# Fitting a nanobody to an acyl carrier protein

The target is an acyl carrier protein from Planctomycetota: MDNPSQLANLEAAESKIIEYLKKIVGGAPRPDDSLAVLGVDSVAMAELTFELEKQFSIQIDDDILDVDTIRELTHYVLSRQKQ

The starting binder is a nanobody, numbered sequentially along its chain: QVQLQESGGGLVQPGGSLRLSCAASGSTFTFNIMGWYRQDPGKGRELVALIFAGGKAGYAGSVKGRFTISRDNAKNTVYLEMSSLKPEDTAVYYCNAVYSNRYSGPEAFWGQGTQVTVSS

Predicted starting complex, target first:
Amino acid sequence: MDNPSQLANLEAAESKIIEYLKKIVGGAPRPDDSLAVLGVDSVAMAELTFELEKQFSIQIDDDILDVDTIRELTHYVLSRQKQ
Amino acid sequence: QVQLQESGGGLVQPGGSLRLSCAASGSTFTFNIMGWYRQDPGKGRELVALIFAGGKAGYAGSVKGRFTISRDNAKNTVYLEMSSLKPEDTAVYYCNAVYSNRYSGPEAFWGQGTQVTVSS
């Protein structure tokens, strides 16, 4: 279980990620939505990774392909932000 | 300057196999992502498969288990091995490559397409 401060960080990061996905694929993306179902293709993935690397100061690797939902993407991003 | 050239399309019977190839020329860099899209007349292009420079691949649900994407970074070439082909796989297949550096962001390149027809 995340503590309240870690939950707030998750929610803030998730909100920012949803904002970018809305710009890339449109609609109203939600945390439980699958990236594949939302239509994240090669171009959208490249745009998404570029923005995430810039905004979160991270390096995204191939493991992003194991991510299914926006919630999982948020956890992936936060896991790369440490260190 | 960057040009993508597809090959390997054609006419095949249901249950058959084809191998598509796409070579990129005019670049001095490795593409972050390469992929294959397909398009039916009157519809938008849909992603079939993508592959990262490190070799990890993703597939559309409709082709998972039947298609295999691979790439040769030294040749700037991406491949699509298609098996167990169905009439609904009939489409123009387009090669795609995406390059992104830290300064200019992503830039996408497209081939001219190669026809795949699955018909008895």

The site is mostly helical. One stretch of the target runs from Asp41 to Glu53 and displays Ser42, Met45, Ala46 and Phe50. Another, from Asp61 to Asp66, sets hydrophobic Ile64 and Leu65 among acidic side chains.

Every structure and binding effect here is computed, not measured. Each variant is compared with the reference, the best design up to that point.

## The CDR2 and CDR3 loops

Problem: Should S100Y/G105R/P106A bind the target worse than the reference?

Solution: Yes, it is predicted to bind far worse. In the reference, the binder's Pro106 rests against the target's Ala46, Glu47 and Phe50, while Ser100 and Gly105 only graze Phe50. The variant has no reliable pose. Losing the proline's packing and rigidity may matter, but the substitutions cannot be judged separately.

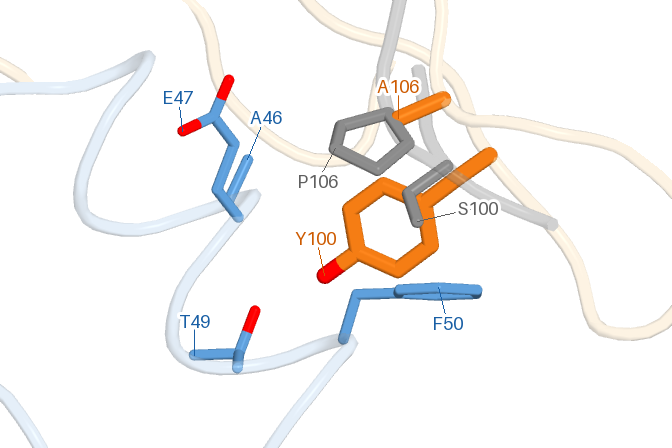
P106A and S100Y laid onto the earlier pose near target Ala46, Glu47, Thr49 and Phe50, with old side chains gray, new ones orange and target residues blue. Here and below, any dashes link polar atoms that lie close in one sampled model; some don't hold up in repeat predictions, and the text doesn't count them.

Problem: Verdict on F52N/G54L/S100N?

Solution: Strongly detrimental in the prediction, with no dependable pose. The binder's Phe52 normally nestles among the target's Met45, Asp62, Ile64 and Leu65, whereas Gly54 and Ser100 hardly reach the target. A small, polar asparagine seems a poor substitute for that ring, though it is not tested alone.

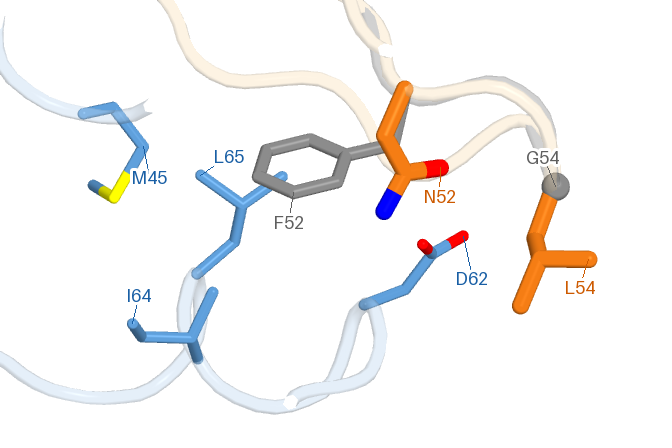
F52N and G54L laid onto the earlier pose near target Met45, Asp62, Ile64 and Leu65.

Problem: Does K56Q/G58A strengthen the binder's hold?

Solution: No, predicted binding gets weaker. The binder's Lys56 forms salt bridges with the target's Asp63 and Asp66. Glutamine still lies against Asp62 and Leu65 and hydrogen-bonds to the Asp62 backbone, but the salt bridges vanish. The missing charge is a plausible cause, although Ala58 also loses glycine's faint contact with Leu65.

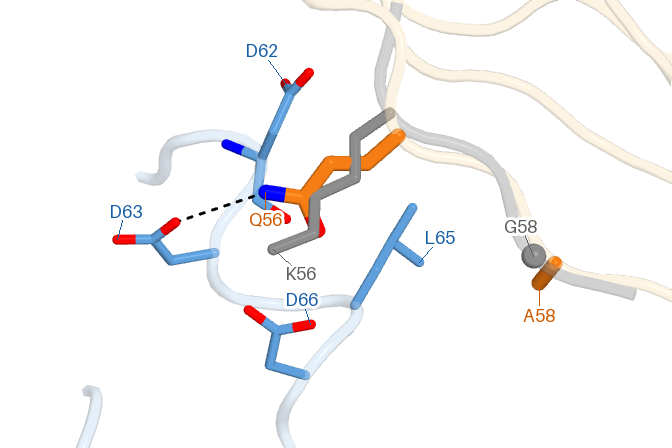
K56Q and G58A with target Asp62, Asp63, Leu65 and Asp66.

Problem: Does G58N/P106A help or harm binding?

Solution: It harms predicted binding badly, and no convincing pose emerges. Both variants lacking the binder's Pro106 fare alike, which suggests its fit against the target's Ala46, Glu47 and Phe50 matters. Asn58, replacing a glycine beside the target's Leu65, could also contribute.

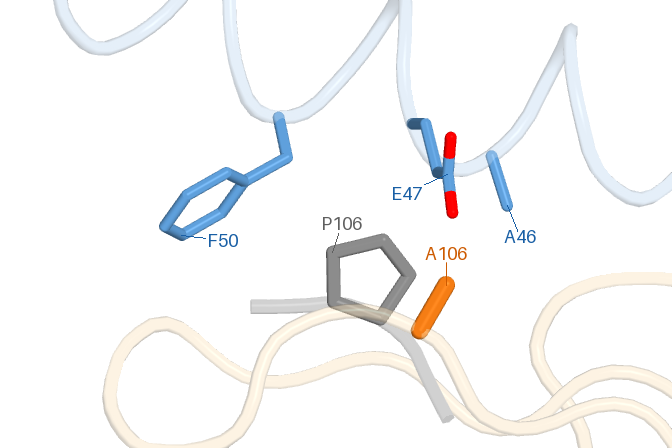
P106A with target Ala46, Glu47 and Phe50.

## The rim of the interface

Problem: Should we expect G55N/N101D/G105N to bind worse than the reference?

Solution: Yes, worse. Binder positions 55 and 105 skim the target's Asp62 and Phe50, respectively, both before and after, while Asp101 loses a marginal contact with Phe50. These small differences do not explain the result; replacing flexible glycines might strain the loops.

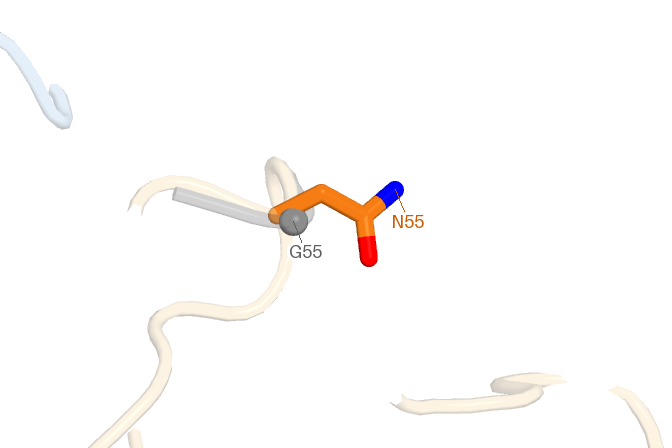
G55N, with no target residue close enough to draw.

Problem: What is the verdict on G58S?

Solution: Beneficial, by prediction, so Ser58 enters the reference. Like glycine, this CDR2 serine only brushes the target's Leu65, so the contacts offer no clear reason. A small side chain may steady the binder's backbone without crowding the leucine.

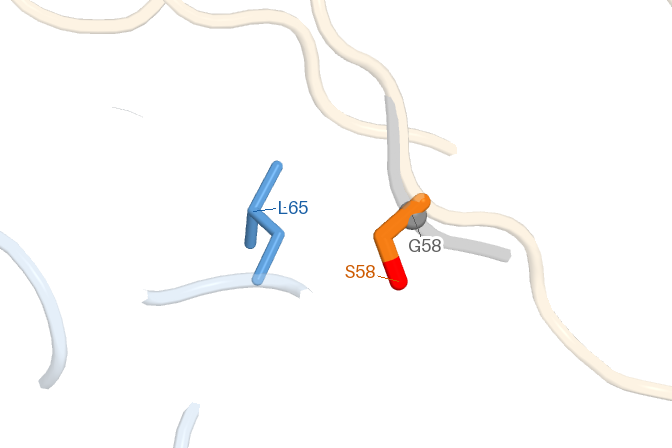
G58S beside target Leu65.

Problem: Does R102P/Y103E tighten the grip on the target?

Solution: Yes, it strengthens modelled binding, and both substitutions are kept. The binder's Pro102 grazes the target's Phe50, as arginine did, and Glu103 now just reaches it, where tyrosine had no steady contact. Proline may stiffen CDR3 in a useful shape, but neither substitution can claim the gain alone.

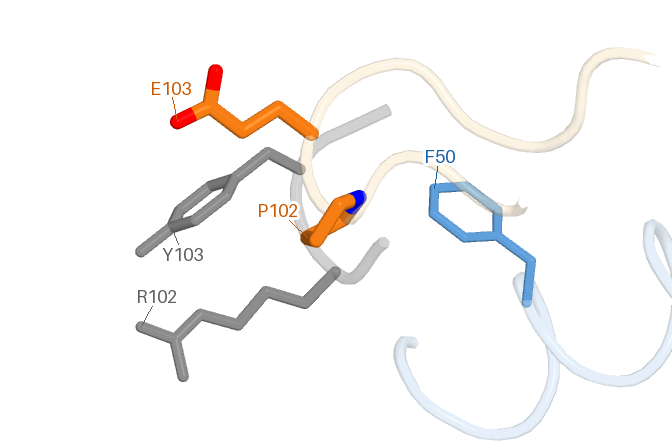
R102P and Y103E near target Phe50.

Problem: Plainly, does N32D help or harm?

Solution: It harms, with a large predicted loss. Neither asparagine nor aspartate at this CDR1 position makes steady contact with the target. Elsewhere, a backbone hydrogen bond between the binder's Gly55 and the target's Asp62 disappears, so the effect may be indirect.

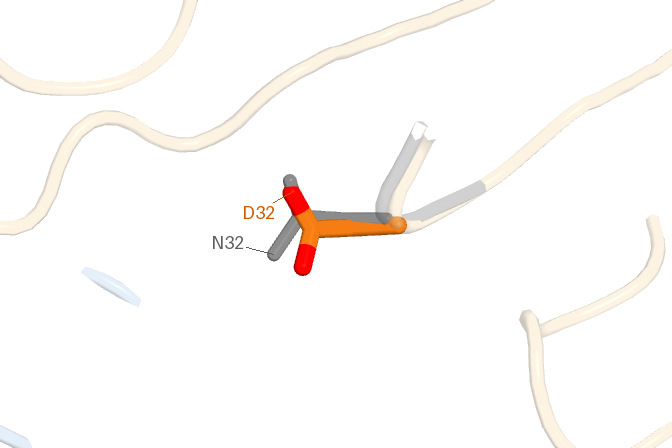
N32D, with no target residue close enough to draw.

Problem: Should N32D/G54Q/S100R bind worse than the reference?

Solution: No, it is predicted to bind better, and all three substitutions carry forward. The binder's Ser100 merely brushed the target's Ala46. Arg100 lies against Ala46 and Phe50, hydrogen-bonds to Thr49 and forms a salt bridge with Glu53, using both its hydrocarbon stem and its charged tip. The binder's Gln54 also settles against the target's Asp62, which glycine hardly reached.

Asp32 still makes no steady contact, and the Gly55 hydrogen bond is again lost. The new contacts may outweigh those costs, so a substitution that is unfavorable alone can belong to a favorable combination.

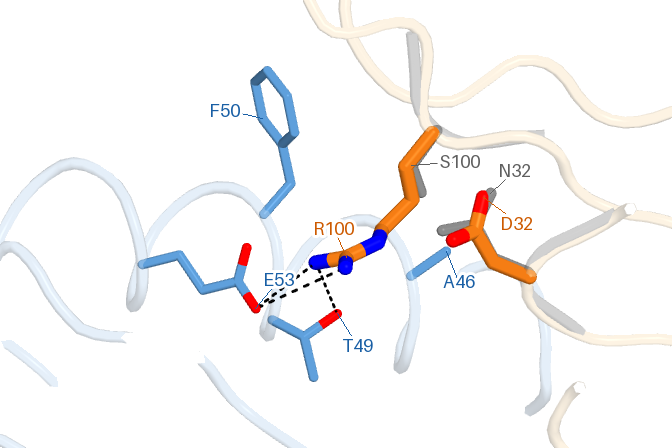
S100R and N32D with target Ala46, Thr49, Phe50 and Glu53.

## CDR2 against Met45 and Leu65

Problem: Verdict on F52Y/G55S/A57Q?

Solution: Highly detrimental, as computed, and the pose becomes uncertain. Tyrosine adds a hydroxyl to the binder's Phe52 ring, which may be hard to accommodate among the target's Met45, Asp62, Ile64 and Leu65. Gly55 and Ala57 had only glancing contacts, but replacing them could also disturb CDR2.

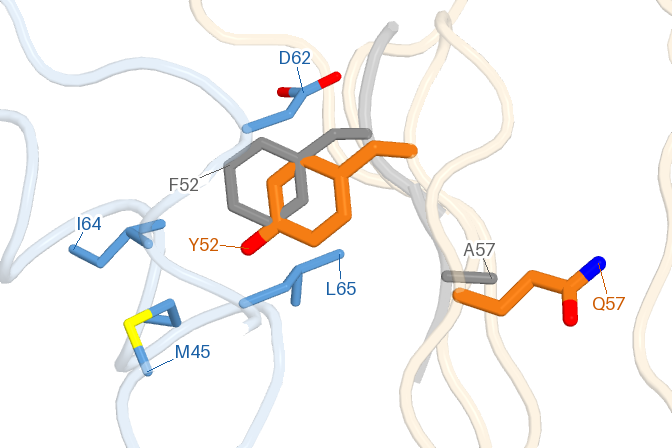
F52Y and A57Q with target Met45, Asp62, Ile64 and Leu65.

Problem: Does F52Y/R100N strengthen binding?

Solution: No, predicted binding gets far weaker, again without a trustworthy pose. Besides altering the binder's Phe52, this variant swaps Arg100 for a short, neutral residue that cannot form a salt bridge with the target's Glu53. Either could account for the loss.

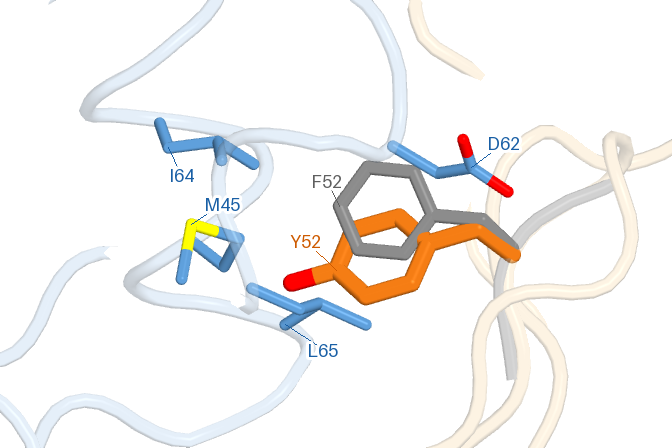
F52Y laid onto the earlier pose near target Met45, Asp62, Ile64 and Leu65.

Problem: Is L50I/Q54R a help or a harm?

Solution: A large harm in the prediction. The binder's Leu50 spans the target's Ser42 and Leu65, but isoleucine, which branches nearer the backbone, reaches only Ser42. Arg54 gains a salt bridge with the target's Asp62, yet the binder loses Lys56's backbone hydrogen bond to Asp62 and Arg100's packing on Phe50. The new charge pair apparently cannot offset the poorer fit.

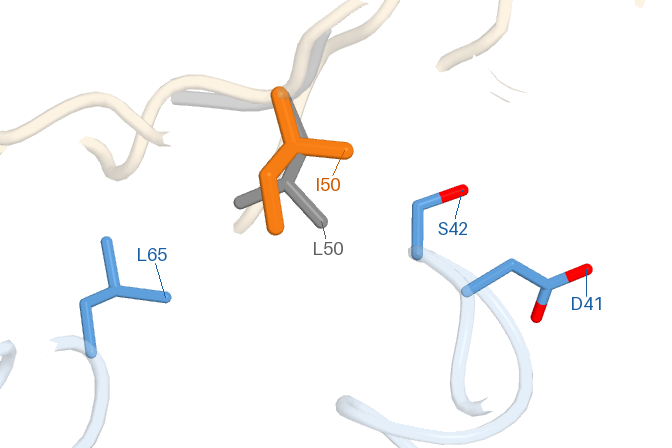
L50I with target Asp41, Ser42 and Leu65.

## Around the target's Ser42

Problem: Should I33V bind worse than the reference?

Solution: Yes, it is expected to bind far worse. The binder's Ile33, in CDR1, fits against the target's Ser42, Met45 and Ala46. Valine, one carbon smaller, keeps only Ser42, and the binder's Ser58 also loses the packing it has by now on the target's Leu65. Even a small gap here seems costly.

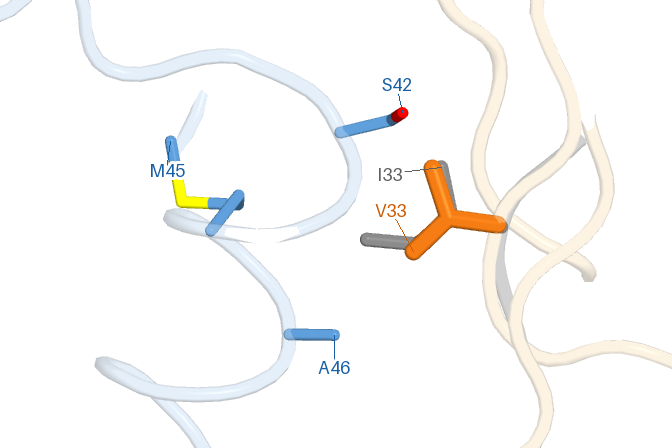
I33V with target Ser42, Met45 and Ala46.

Problem: And the verdict on N96L?

Solution: Severely detrimental in the prediction, with no settled pose. The binder's Asn96, at the base of CDR3, hydrogen-bonds to the target's Ser42. Leucine is similar in size but cannot make that bond, probably leaving the serine short of a polar partner.

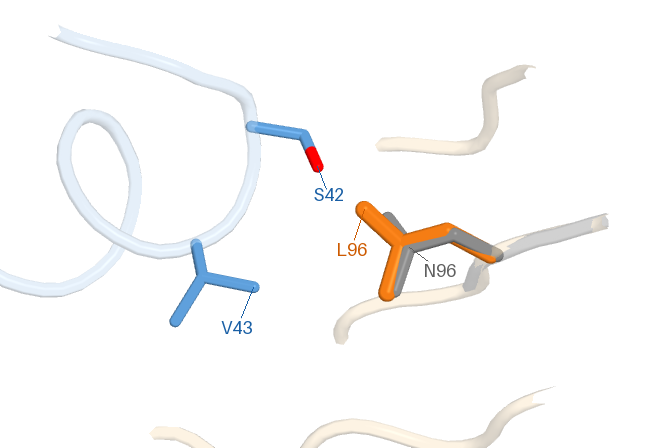
N96L laid onto the earlier pose near target Ser42 and Val43.

## The flanks at Leu65 and Val43

Problem: Does S58F strengthen the hold on the target?

Solution: No, modelled binding is much weaker. The binder's Ser58 sits against the target's Leu65, whereas phenylalanine meets the target's Ala36 instead. Lys56's backbone hydrogen bond to Asp62 and Arg100's packing on Phe50 both disappear, suggesting that the bulky ring shifts the binder.

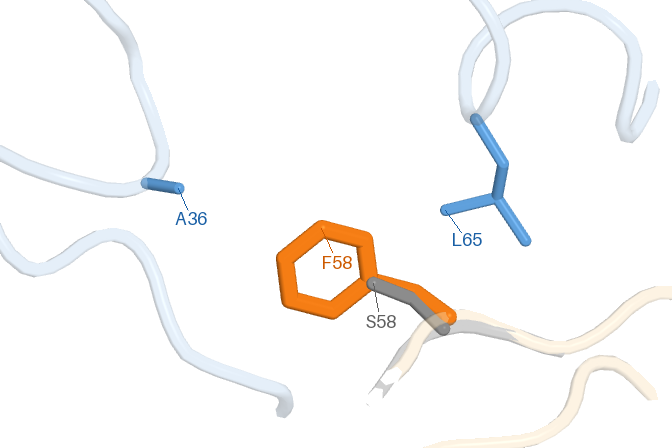
S58F with target Ala36 and Leu65.

Problem: Does K56R help or harm?

Solution: It harms predicted binding greatly. The binder's Arg56 retains lysine's contacts with the target: the backbone hydrogen bond to Asp62, packing on Asp62 and Leu65, and salt bridges with Asp63 and Asp66. Nearby Ser58 loses its packing on Leu65, but that hardly explains so large a drop. Positive charge alone appears insufficient.

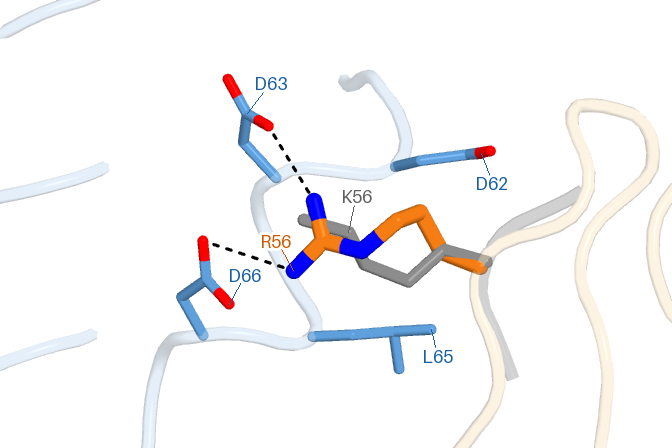
K56R with target Asp62, Asp63, Leu65 and Asp66.

Problem: Should A108R bind worse than the reference?

Solution: Yes, far worse by prediction, and no reliable pose is found. The binder's Ala108, in CDR3, lightly touches the target's Val43. Although the target's Glu47 is nearby, a long, charged arginine may simply not fit.

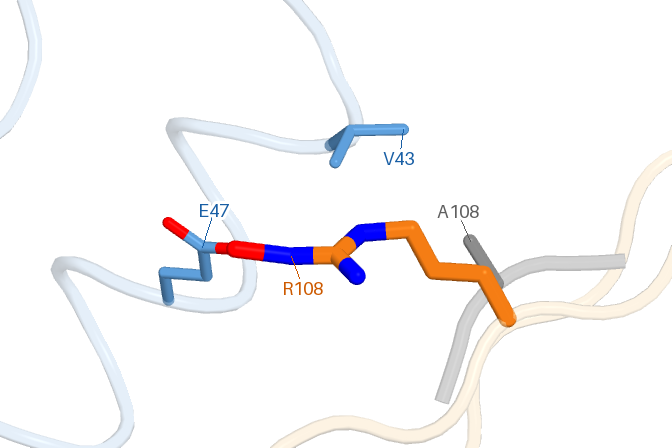
A108R near target Val43 and Glu47.

## The whole interface

The best design carries N32D/G54Q/G58S/S100R/R102P/Y103E: QVQLQESGGGLVQPGGSLRLSCAASGSTFTFDIMGWYRQDPGKGRELVALIFAQGKASYAGSVKGRFTISRDNAKNTVYLEMSSLKPEDTAVYYCNAVYRNPESGPEAFWGQGTQVTVSS

It is predicted to bind far better than the starting nanobody, with a confidently modelled interface.

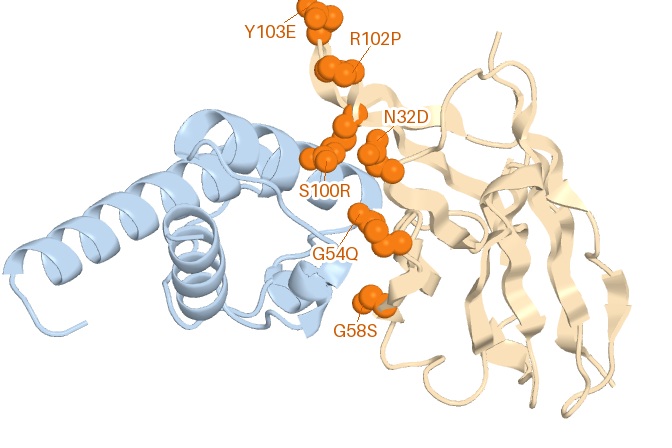
The final complex, with the target pale blue, the binder pale orange and side chains that differ from the start shown as orange spheres.

The predictions favor a closely fitted hydrophobic center. The binder's Ile33, Leu50 and Phe52 together cover the target's Met45, Ala46, Ile64 and Leu65, while Val98 and Pro106 line the helix from Ser42 to Phe50. The target's Ser42 appears to need polar partners, supplied by the binder's Asn96 and framework Tyr37. Tyr37 also hydrogen-bonds to the target's Asp41, against which the binder's Leu47 rests.

At the acidic edges, the predictions favor well-placed positive charges: binder Lys56 facing Asp63 and Asp66, and binder Arg100 reaching Glu53, though Arg100 is only tested alongside other substitutions. They also favor a small serine at binder position 58, beside the target's Leu65.

They argue against shortening Ile33, making position 96 hydrophobic, adding bulk at 58 or 108, and exchanging Lys56 for arginine. Every variant replacing Leu50, Phe52 or Pro106 also scores poorly, though always with other substitutions present. On this target, the models seem to demand the right shape as much as the right chemistry.